# Side-chain swaps in an antibody Fv modelled against toxin HicA

The binder, an antibody Fv, covers a largely helical surface of the toxin HicA from Sphingomonadales, where acidic and basic side chains lie beside a small hydrophobic patch. All structures and all shifts in binding described here come from computation, and none has been checked by experiment.

Target sequence: MTKIGKLYASVLTNPGGTLNFRDFERLVLAAGFVLMRIRGSHRAYRHAAADRLLVIQPRGKEAKPYQVREFLDMIEEYQLTVED

Starting design: VH: EVQLQESGPSLVKPSQTLSLTCSVTGDLVSRKSWSWIRKFPGNKLEYMGYIYIAGNTAYHPSLKSRISITRDTSKNQYYLQLNSVTTEDTATYYCASKTLSVWGAGTTVTVSS VL: DIVLTQSPATLSVTPGDSVSLSCRASQSIDKRLHWYQQKSHESPRLLIKYVSTLQSGIPSRFSGSGSGTDFTLSINSVETEDFGMYFCQQSADEIGTFGGGTKLEIK

The two are predicted to dock like this:
Amino acid sequence: MTKIGKLYASVLTNPGGTLNFRDFERLVLAAGFVLMRIRGSHRAYRHAAADRLLVIQPRGKEAKPYQVREFLDMIEEYQLTVED
Amino acid sequence: EVQLQESGPSLVKPSQTLSLTCSVTGDLVSRKSWSWIRKFPGNKLEYMGYIYIAGNTAYHPSLKSRISITRDTSKNQYYLQLNSVTTEDTATYYCASKTLSVWGAGTTVTVSS
Amino acid sequence: DIVLTQSPATLSVTPGDSVSLSCRASQSIDKRLHWYQQKSHESPRLLIKYVSTLQSGIPSRFSGSGSGTDFTLSINSVETEDFGMYFCQQSADEIGTFGGGTKLEIK
């Protein structure tokens, strides 16, 4: 299992757990999102299959759990694939 | 093309356990996260909880002590178990995808002696 | 808990009228607000996610707006098939809550 594959599996088993924001961004990129813009700490990502943006920002060095849940929801809703 | 169908008893006595089944067609139960919602008399909706794609669960705090959501990948089904029911649990129960984009037809359960 | 308050409770209109349904949150939920329709003897149907994202197969006469605590579902030129219950739902919490609903009925 790849490093991204292990990271994704750990997030799936505990989406409310602690996740480093850089690792969260790695997952977002691995799911096929493209960074569209940065405004302050807010990062807006687009996916060709999705009809809305994913907007994320760190809490310190960590991902916000509700944004991780939103990301996981988009994977299910738009049937996205996480490249491992 | 994903379709959900609830099944189970329409009448349950107080203090018993309510057990419902959701049969999933058009997708594998293991590939998505799934939820149970109920609608009380008077049109109040409550999101009861869900089971994640990885198999772990999250529940409404008011139900946490008596709810269980499980799945069986070989039957392509997932389940609701609600222990120690009272008349306040009388409702129409829906299975749905976690993000509520797909809903079952609903099944009405009356809790009465 | 985040409480969602929908108003009015009932809205009586003639087909062709344009209407707005309100949903107010007890605290800011940013844009984590979704809209559902439920007609008599049917299950709920997702209309709009994240305030303004119209779902596939939903007519363009439906639209949504708002942010923070105040949200609106608009129906431009109500059709007879639109009568029924409308619910808002928030996803800011792990287990989201629903509003009490607005009944859209024929005048």

Heavy- and light-chain residues carry the prefixes H: and L:, and unprefixed residues belong to the target. Numbering is sequential along each chain. At the start, the heavy chain meets Leu12, Thr13, Pro15, Asp73 and Glu76, while the light chain meets Arg52, Tyr66, Arg69 and Glu70. Each round modifies the running best and is compared with it.

## Round 1

The first swap is L:R32Y in CDR-L1, where the arginine lies against Tyr66 and Glu70 and forms a salt bridge with the latter.

The modelled interface improves, and this design becomes the running best. L:Tyr32 keeps both neighbours and hydrogen-bonds to Glu70, while the framework residue L:Lys49 gains contact with Glu77. A neutral hydrogen-bond donor may suffice here, perhaps because nearby L:Lys31 can also offset the charge of Glu70.

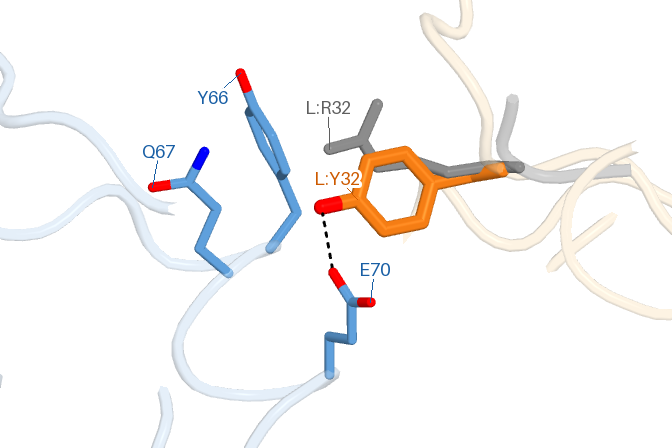
L:R32Y beside Tyr66, Gln67 and Glu70, with the old side chain in gray, the new one in orange and target residues in blue. In every panel, a dashed line is a polar contact in that particular model; the text follows the consensus of the predictions, so the two can differ.

## Round 2

L:Y50L replaces a CDR-L2 tyrosine that rests against Arg52 and Glu70.

Predicted binding is much weaker, and the swap is discarded. Leucine reaches Arg52 but not Glu70, and L:Lys49 loses Glu77. The shorter, aliphatic side chain probably cannot span the two charged residues as the ring does.

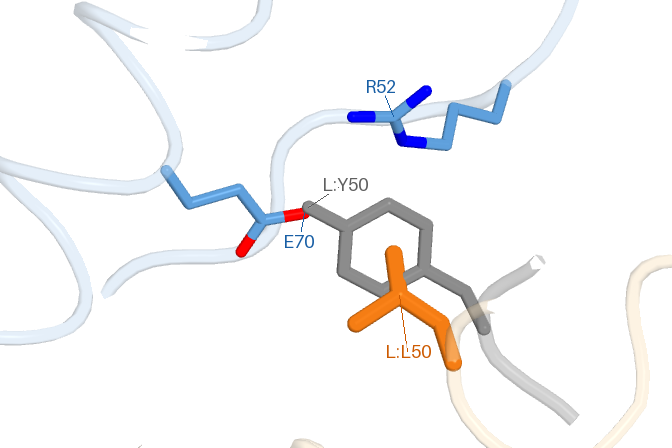
L:Y50L with Arg52 and Glu70.

## Round 3

This round combines H:T99H, L:Y32F, L:Y50M and L:S91H. In CDR-H3, H:Thr99 contacts Asp73, and in CDR-L3, L:Ser91 grazes Arg69. The two tyrosines together cover Arg52, Tyr66 and Glu70.

The modelled interface deteriorates sharply, so none of the swaps is kept. The binder cannot be placed reliably enough to read new contacts. Removing both hydroxyls near Glu70 and adding two bulky histidines could each contribute.

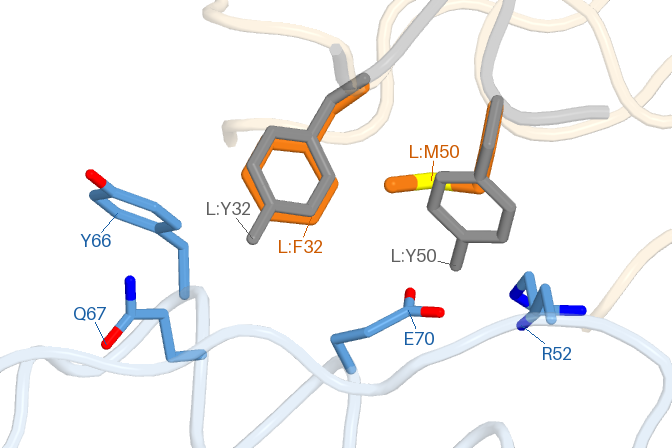
L:Y32F and L:Y50M with Arg52, Tyr66, Gln67 and Glu70.

## Round 4

The swaps are H:S33R, L:K31V, L:Y32R and L:Y50S. H:Ser33, in CDR-H1, hydrogen-bonds to Glu76 through both backbone and side chain, and L:Lys31 forms a salt bridge with Glu70. L:Tyr32 contacts Tyr66 and Glu70, and L:Tyr50 spans Arg52 and Glu70.

The set is dropped, as predicted binding is far weaker. H:Arg33 touches Leu72 and pairs with Asp73 and Glu76, L:Arg32 regains its salt bridge, and L:Ser50 hydrogen-bonds to Arg52. However, L:Val31 and L:Ser50 both miss Glu70, H:Lys32 loses a hydrogen bond to the Glu76 backbone, and H:Ala54 leaves Leu12. The new charge pairs apparently fail to compensate.

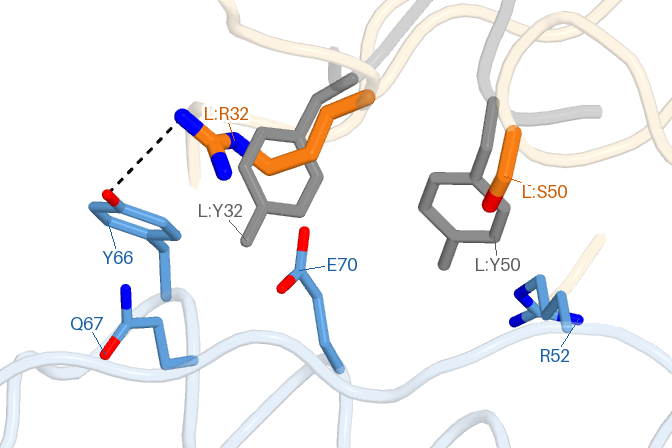
L:Y32R and L:Y50S with Arg52, Tyr66, Gln67 and Glu70.

## Round 5

Here H:Y52V accompanies L:K31R, L:T53S and L:S91G. H:Tyr52, in CDR-H2, lies against Pro15, and L:Lys31 pairs with Glu70. L:Thr53 only brushes Asp51 and Arg52, as L:Ser91 does Arg69.

Predicted binding is weaker, and the running best stands. L:Arg31 preserves the salt bridge, while L:Ser53 and L:Gly91 remain peripheral. H:Val52 gives up Pro15 and scarcely reaches Leu12, and the contacts of H:Lys32 with Glu76, H:Ala54 with Leu12 and L:Lys49 with Glu77 disappear. Losing the ring is a plausible cause, though it is not tested alone.

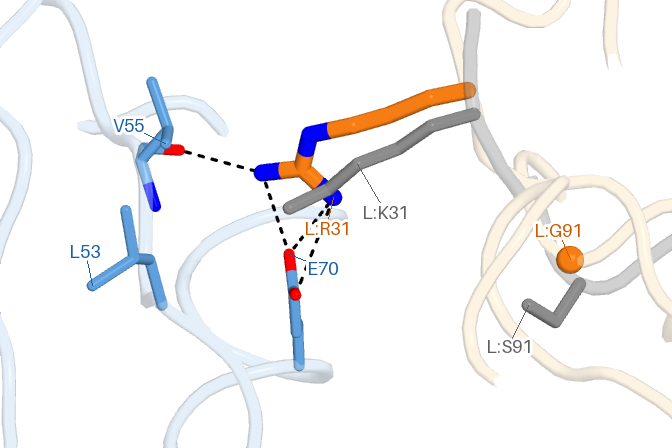
L:K31R and L:S91G with the target's Leu53, Val55 and Glu70.

## Round 6

H:S33N alters the serine that holds Glu76 with two hydrogen bonds.

The modelled interface deteriorates severely, and serine is retained. Asparagine still bonds to Glu76 through its side chain, but no longer through its backbone. H:Lys32 trades its hydrogen bond to Glu76 for simple contact, and L:Lys49 loses Glu77. The larger side chain probably disturbs the close fit of this loop.

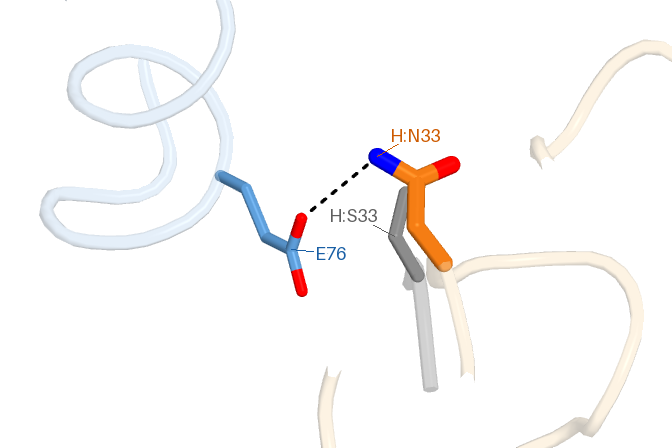
H:S33N with Glu76.

## Round 7

L:Y50N puts a small amide in place of the ring spanning Arg52 and Glu70.

Much weaker binding is predicted, and tyrosine stays. The model yields no dependable arrangement of the complex. Together with round 2, this suggests that neither a small polar group nor an aliphatic one can stand in for the ring.

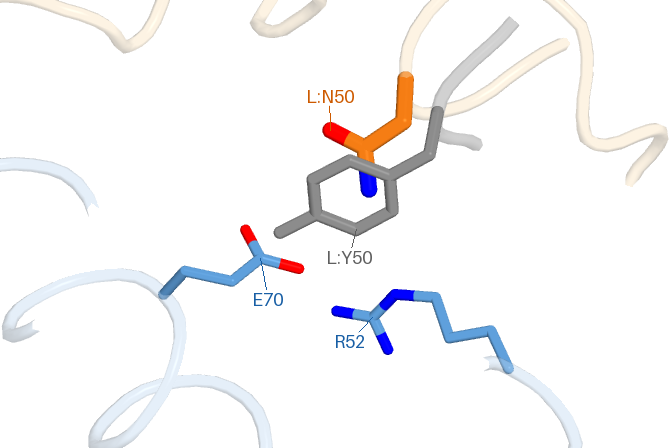
L:Y50N with Arg52 and Glu70.

## Round 8

L:A92Y enlarges a CDR-L3 residue whose backbone hydrogen-bonds to Arg69.

Predicted binding is stronger, making this the running best. The backbone bond survives, and the new ring lies against Tyr66. H:Tyr52 also gains Leu12 and Leu72. The tyrosine likely covers aromatic surface that alanine cannot reach.

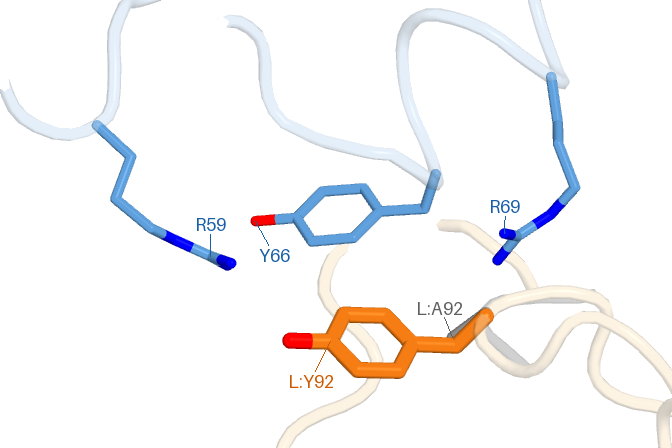
L:A92Y with Arg59, Tyr66 and Arg69.

## Round 9

This round joins H:Y52F, L:Y32Q, L:Q55A and L:E94T. H:Tyr52 covers Leu12, Pro15 and Leu72, while L:Tyr32 contacts Tyr66 and Glu70, hydrogen-bonding to the latter. L:Gln55 and L:Glu94 only skim Glu77 and Arg69, respectively.

The modelled interface improves, and all four swaps carry forward. H:Phe52 keeps both leucines but not Pro15. L:Gln32 retains Tyr66 and the bond to Glu70, L:Thr94 hydrogen-bonds to Arg69, and L:Ala55 has no lasting contact. Elsewhere, L:Asp30 touches and hydrogen-bonds to Tyr66, and L:Lys49 pairs with Asp51, although L:Lys31 loses its salt bridge. The added polar contacts may explain the gain, but no single swap can be credited.

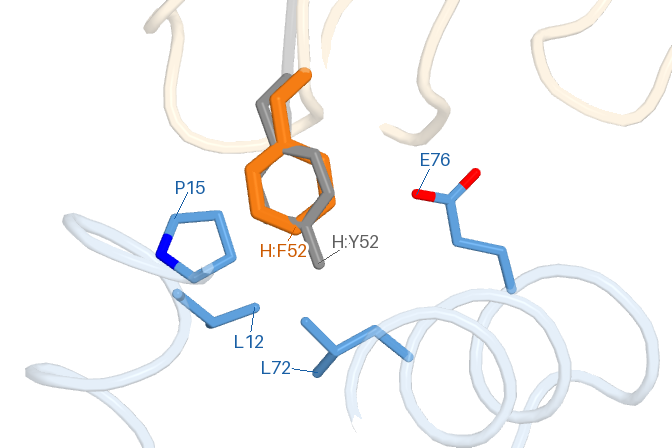
H:Y52F with Leu12, Pro15, Leu72 and Glu76.

## Round 10

H:I53V shortens a CDR-H2 residue in marginal contact with Leu12 and Glu76.

Predicted binding is essentially unchanged, so isoleucine remains. Valine makes the same faint contacts, suggesting that the extra carbon contributes little.

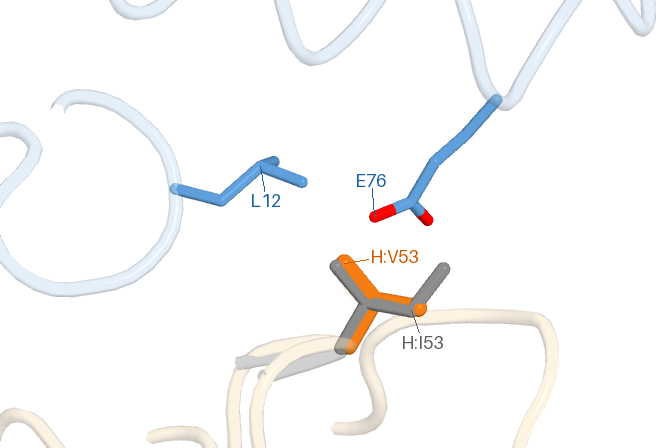
H:I53V with Leu12 and Glu76.

## Round 11

L:D93S changes a CDR-L3 residue that bonds to Arg69 through its backbone.

The modelled interface holds about level, and the swap is not adopted. Serine only grazes Arg69. The lost bond may be dispensable because L:Tyr92 and L:Thr94 also engage that arginine.

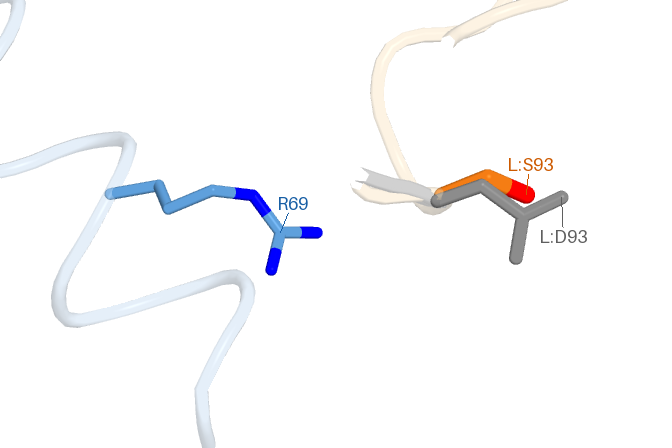
L:D93S with Arg69.

## Round 12

H:L28S, H:I53V, L:K31S and L:D93E are made together. H:Leu28 and L:Lys31 have no persistent target contact, H:Ile53 brushes Leu12 and Glu76, and L:Asp93 makes its backbone bond to Arg69.

Little changes in predicted binding, and the running best is unaltered. Both serines stay clear of the target, valine remains marginal, and L:Glu93 keeps the backbone bond. These side chains seem to bear little of the interface.

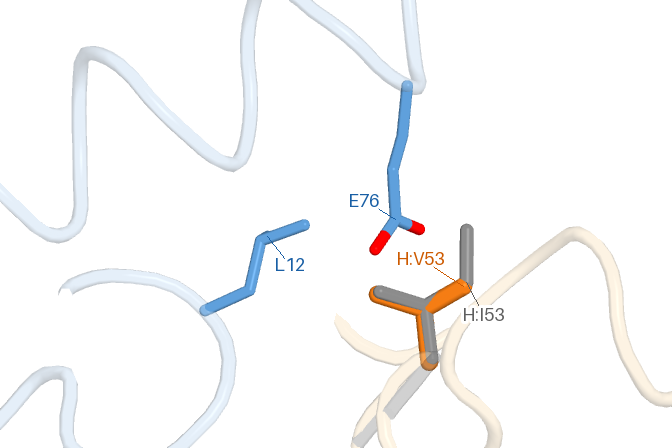
H:I53V with Leu12 and Glu76.

## Round 13

L:L54V trims a CDR-L2 leucine at the fringe of Asp51.

The modelled interface neither improves nor deteriorates appreciably, and leucine is kept. Valine has no regular target contact, so the original touch probably matters little.

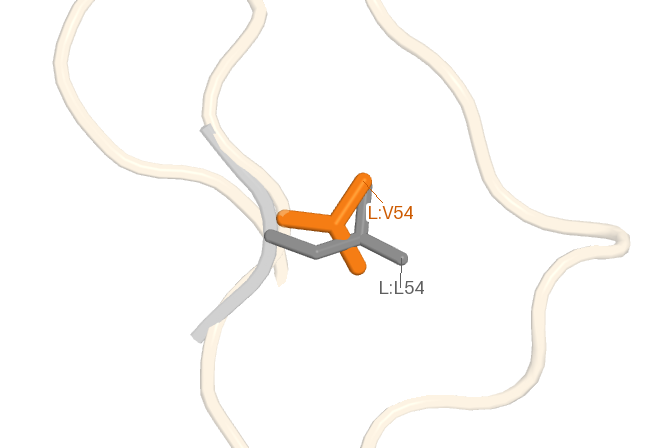
L:L54V, with no target residue near enough to be drawn.

## Round 14

The swaps are H:T99K, L:D30V, L:T53Y and L:Y92F. H:Thr99 contacts Asp73, L:Asp30 hydrogen-bonds to Tyr66, and L:Thr53 skims Asp51 and Arg52. L:Tyr92 engages both Tyr66 and Arg69.

Predicted binding becomes far weaker, and the combination is discarded. H:Lys99 adds a salt bridge with Asp73, L:Tyr53 meets Arg52, and L:Phe92 preserves the tyrosine's contacts. L:Val30 touches Tyr66 without a hydrogen bond, L:Lys49 loses its bonds to Asp51 and Tyr78, and L:Asp93 releases Arg69. Disruption of this polar network probably outweighs the additions, though the responsible swap is unclear.

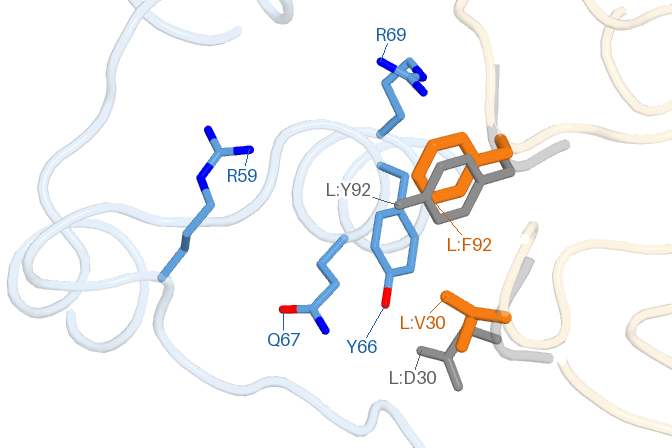
L:Y92F and L:D30V with Arg59, Tyr66, Gln67 and Arg69.

## Round 15

H:K32R exchanges a CDR-H1 lysine that now only brushes Glu76 and Gln79.

Predicted binding stays about the same, and the swap is not taken up. Arginine keeps just a faint contact with Glu76, as might be expected of a conservative change at the rim.

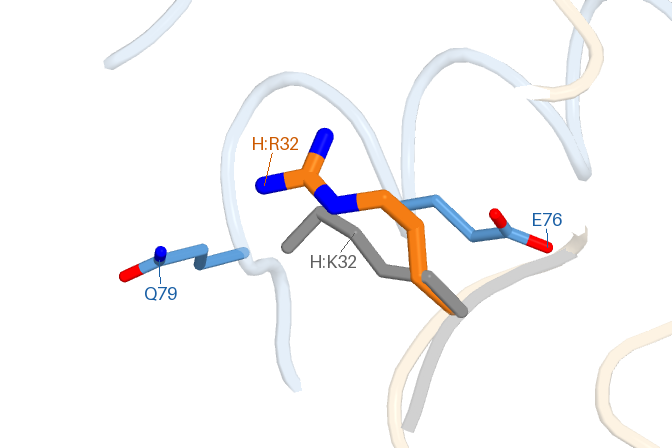
H:K32R with Glu76 and Gln79.

## The best design and what the target favors

The round 9 design is best overall, with a confidently modelled interface and far stronger predicted binding than the start. Its net changes are H:Y52F, L:R32Q, L:Q55A, L:A92Y and L:E94T.

Final design: VH: EVQLQESGPSLVKPSQTLSLTCSVTGDLVSRKSWSWIRKFPGNKLEYMGYIFIAGNTAYHPSLKSRISITRDTSKNQYYLQLNSVTTEDTATYYCASKTLSVWGAGTTVTVSS VL: DIVLTQSPATLSVTPGDSVSLSCRASQSIDKQLHWYQQKSHESPRLLIKYVSTLASGIPSRFSGSGSGTDFTLSINSVETEDFGMYFCQQSYDTIGTFGGGTKLEIK

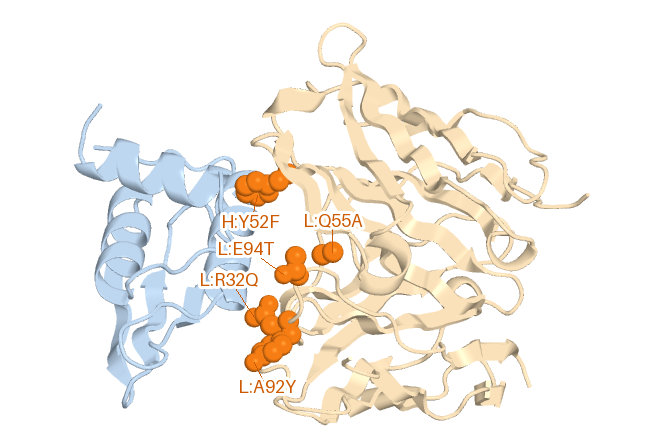
The whole final complex, with the target in pale blue, the binder in pale orange and side chains that differ from the start as orange spheres.

The predictions most clearly favor L:Tyr50 across Arg52 and Glu70, the small H:Ser33 at Glu76, and a ring such as L:Tyr92 against Tyr66. They also support, less directly, an aromatic residue at H:52 over Leu12 and Leu72 and a neutral hydrogen-bond donor at L:32 for Glu70.

Around these positions, the favored design pairs H:Lys98 with Asp73, and L:Lys49 with Asp51 and Glu77 despite the nearby positive charge of Arg52. L:Asp30 hydrogen-bonds to Tyr66, and CDR-L3 holds Arg69 through its backbone and L:Thr94. H:32, H:53, L:54 and L:93 tolerate the modest swaps tried, without predicted gain. The models argue against replacing L:Tyr50 with a non-aromatic residue, enlarging H:Ser33, or adding salt bridges at the expense of existing hydrogen bonds and close fit.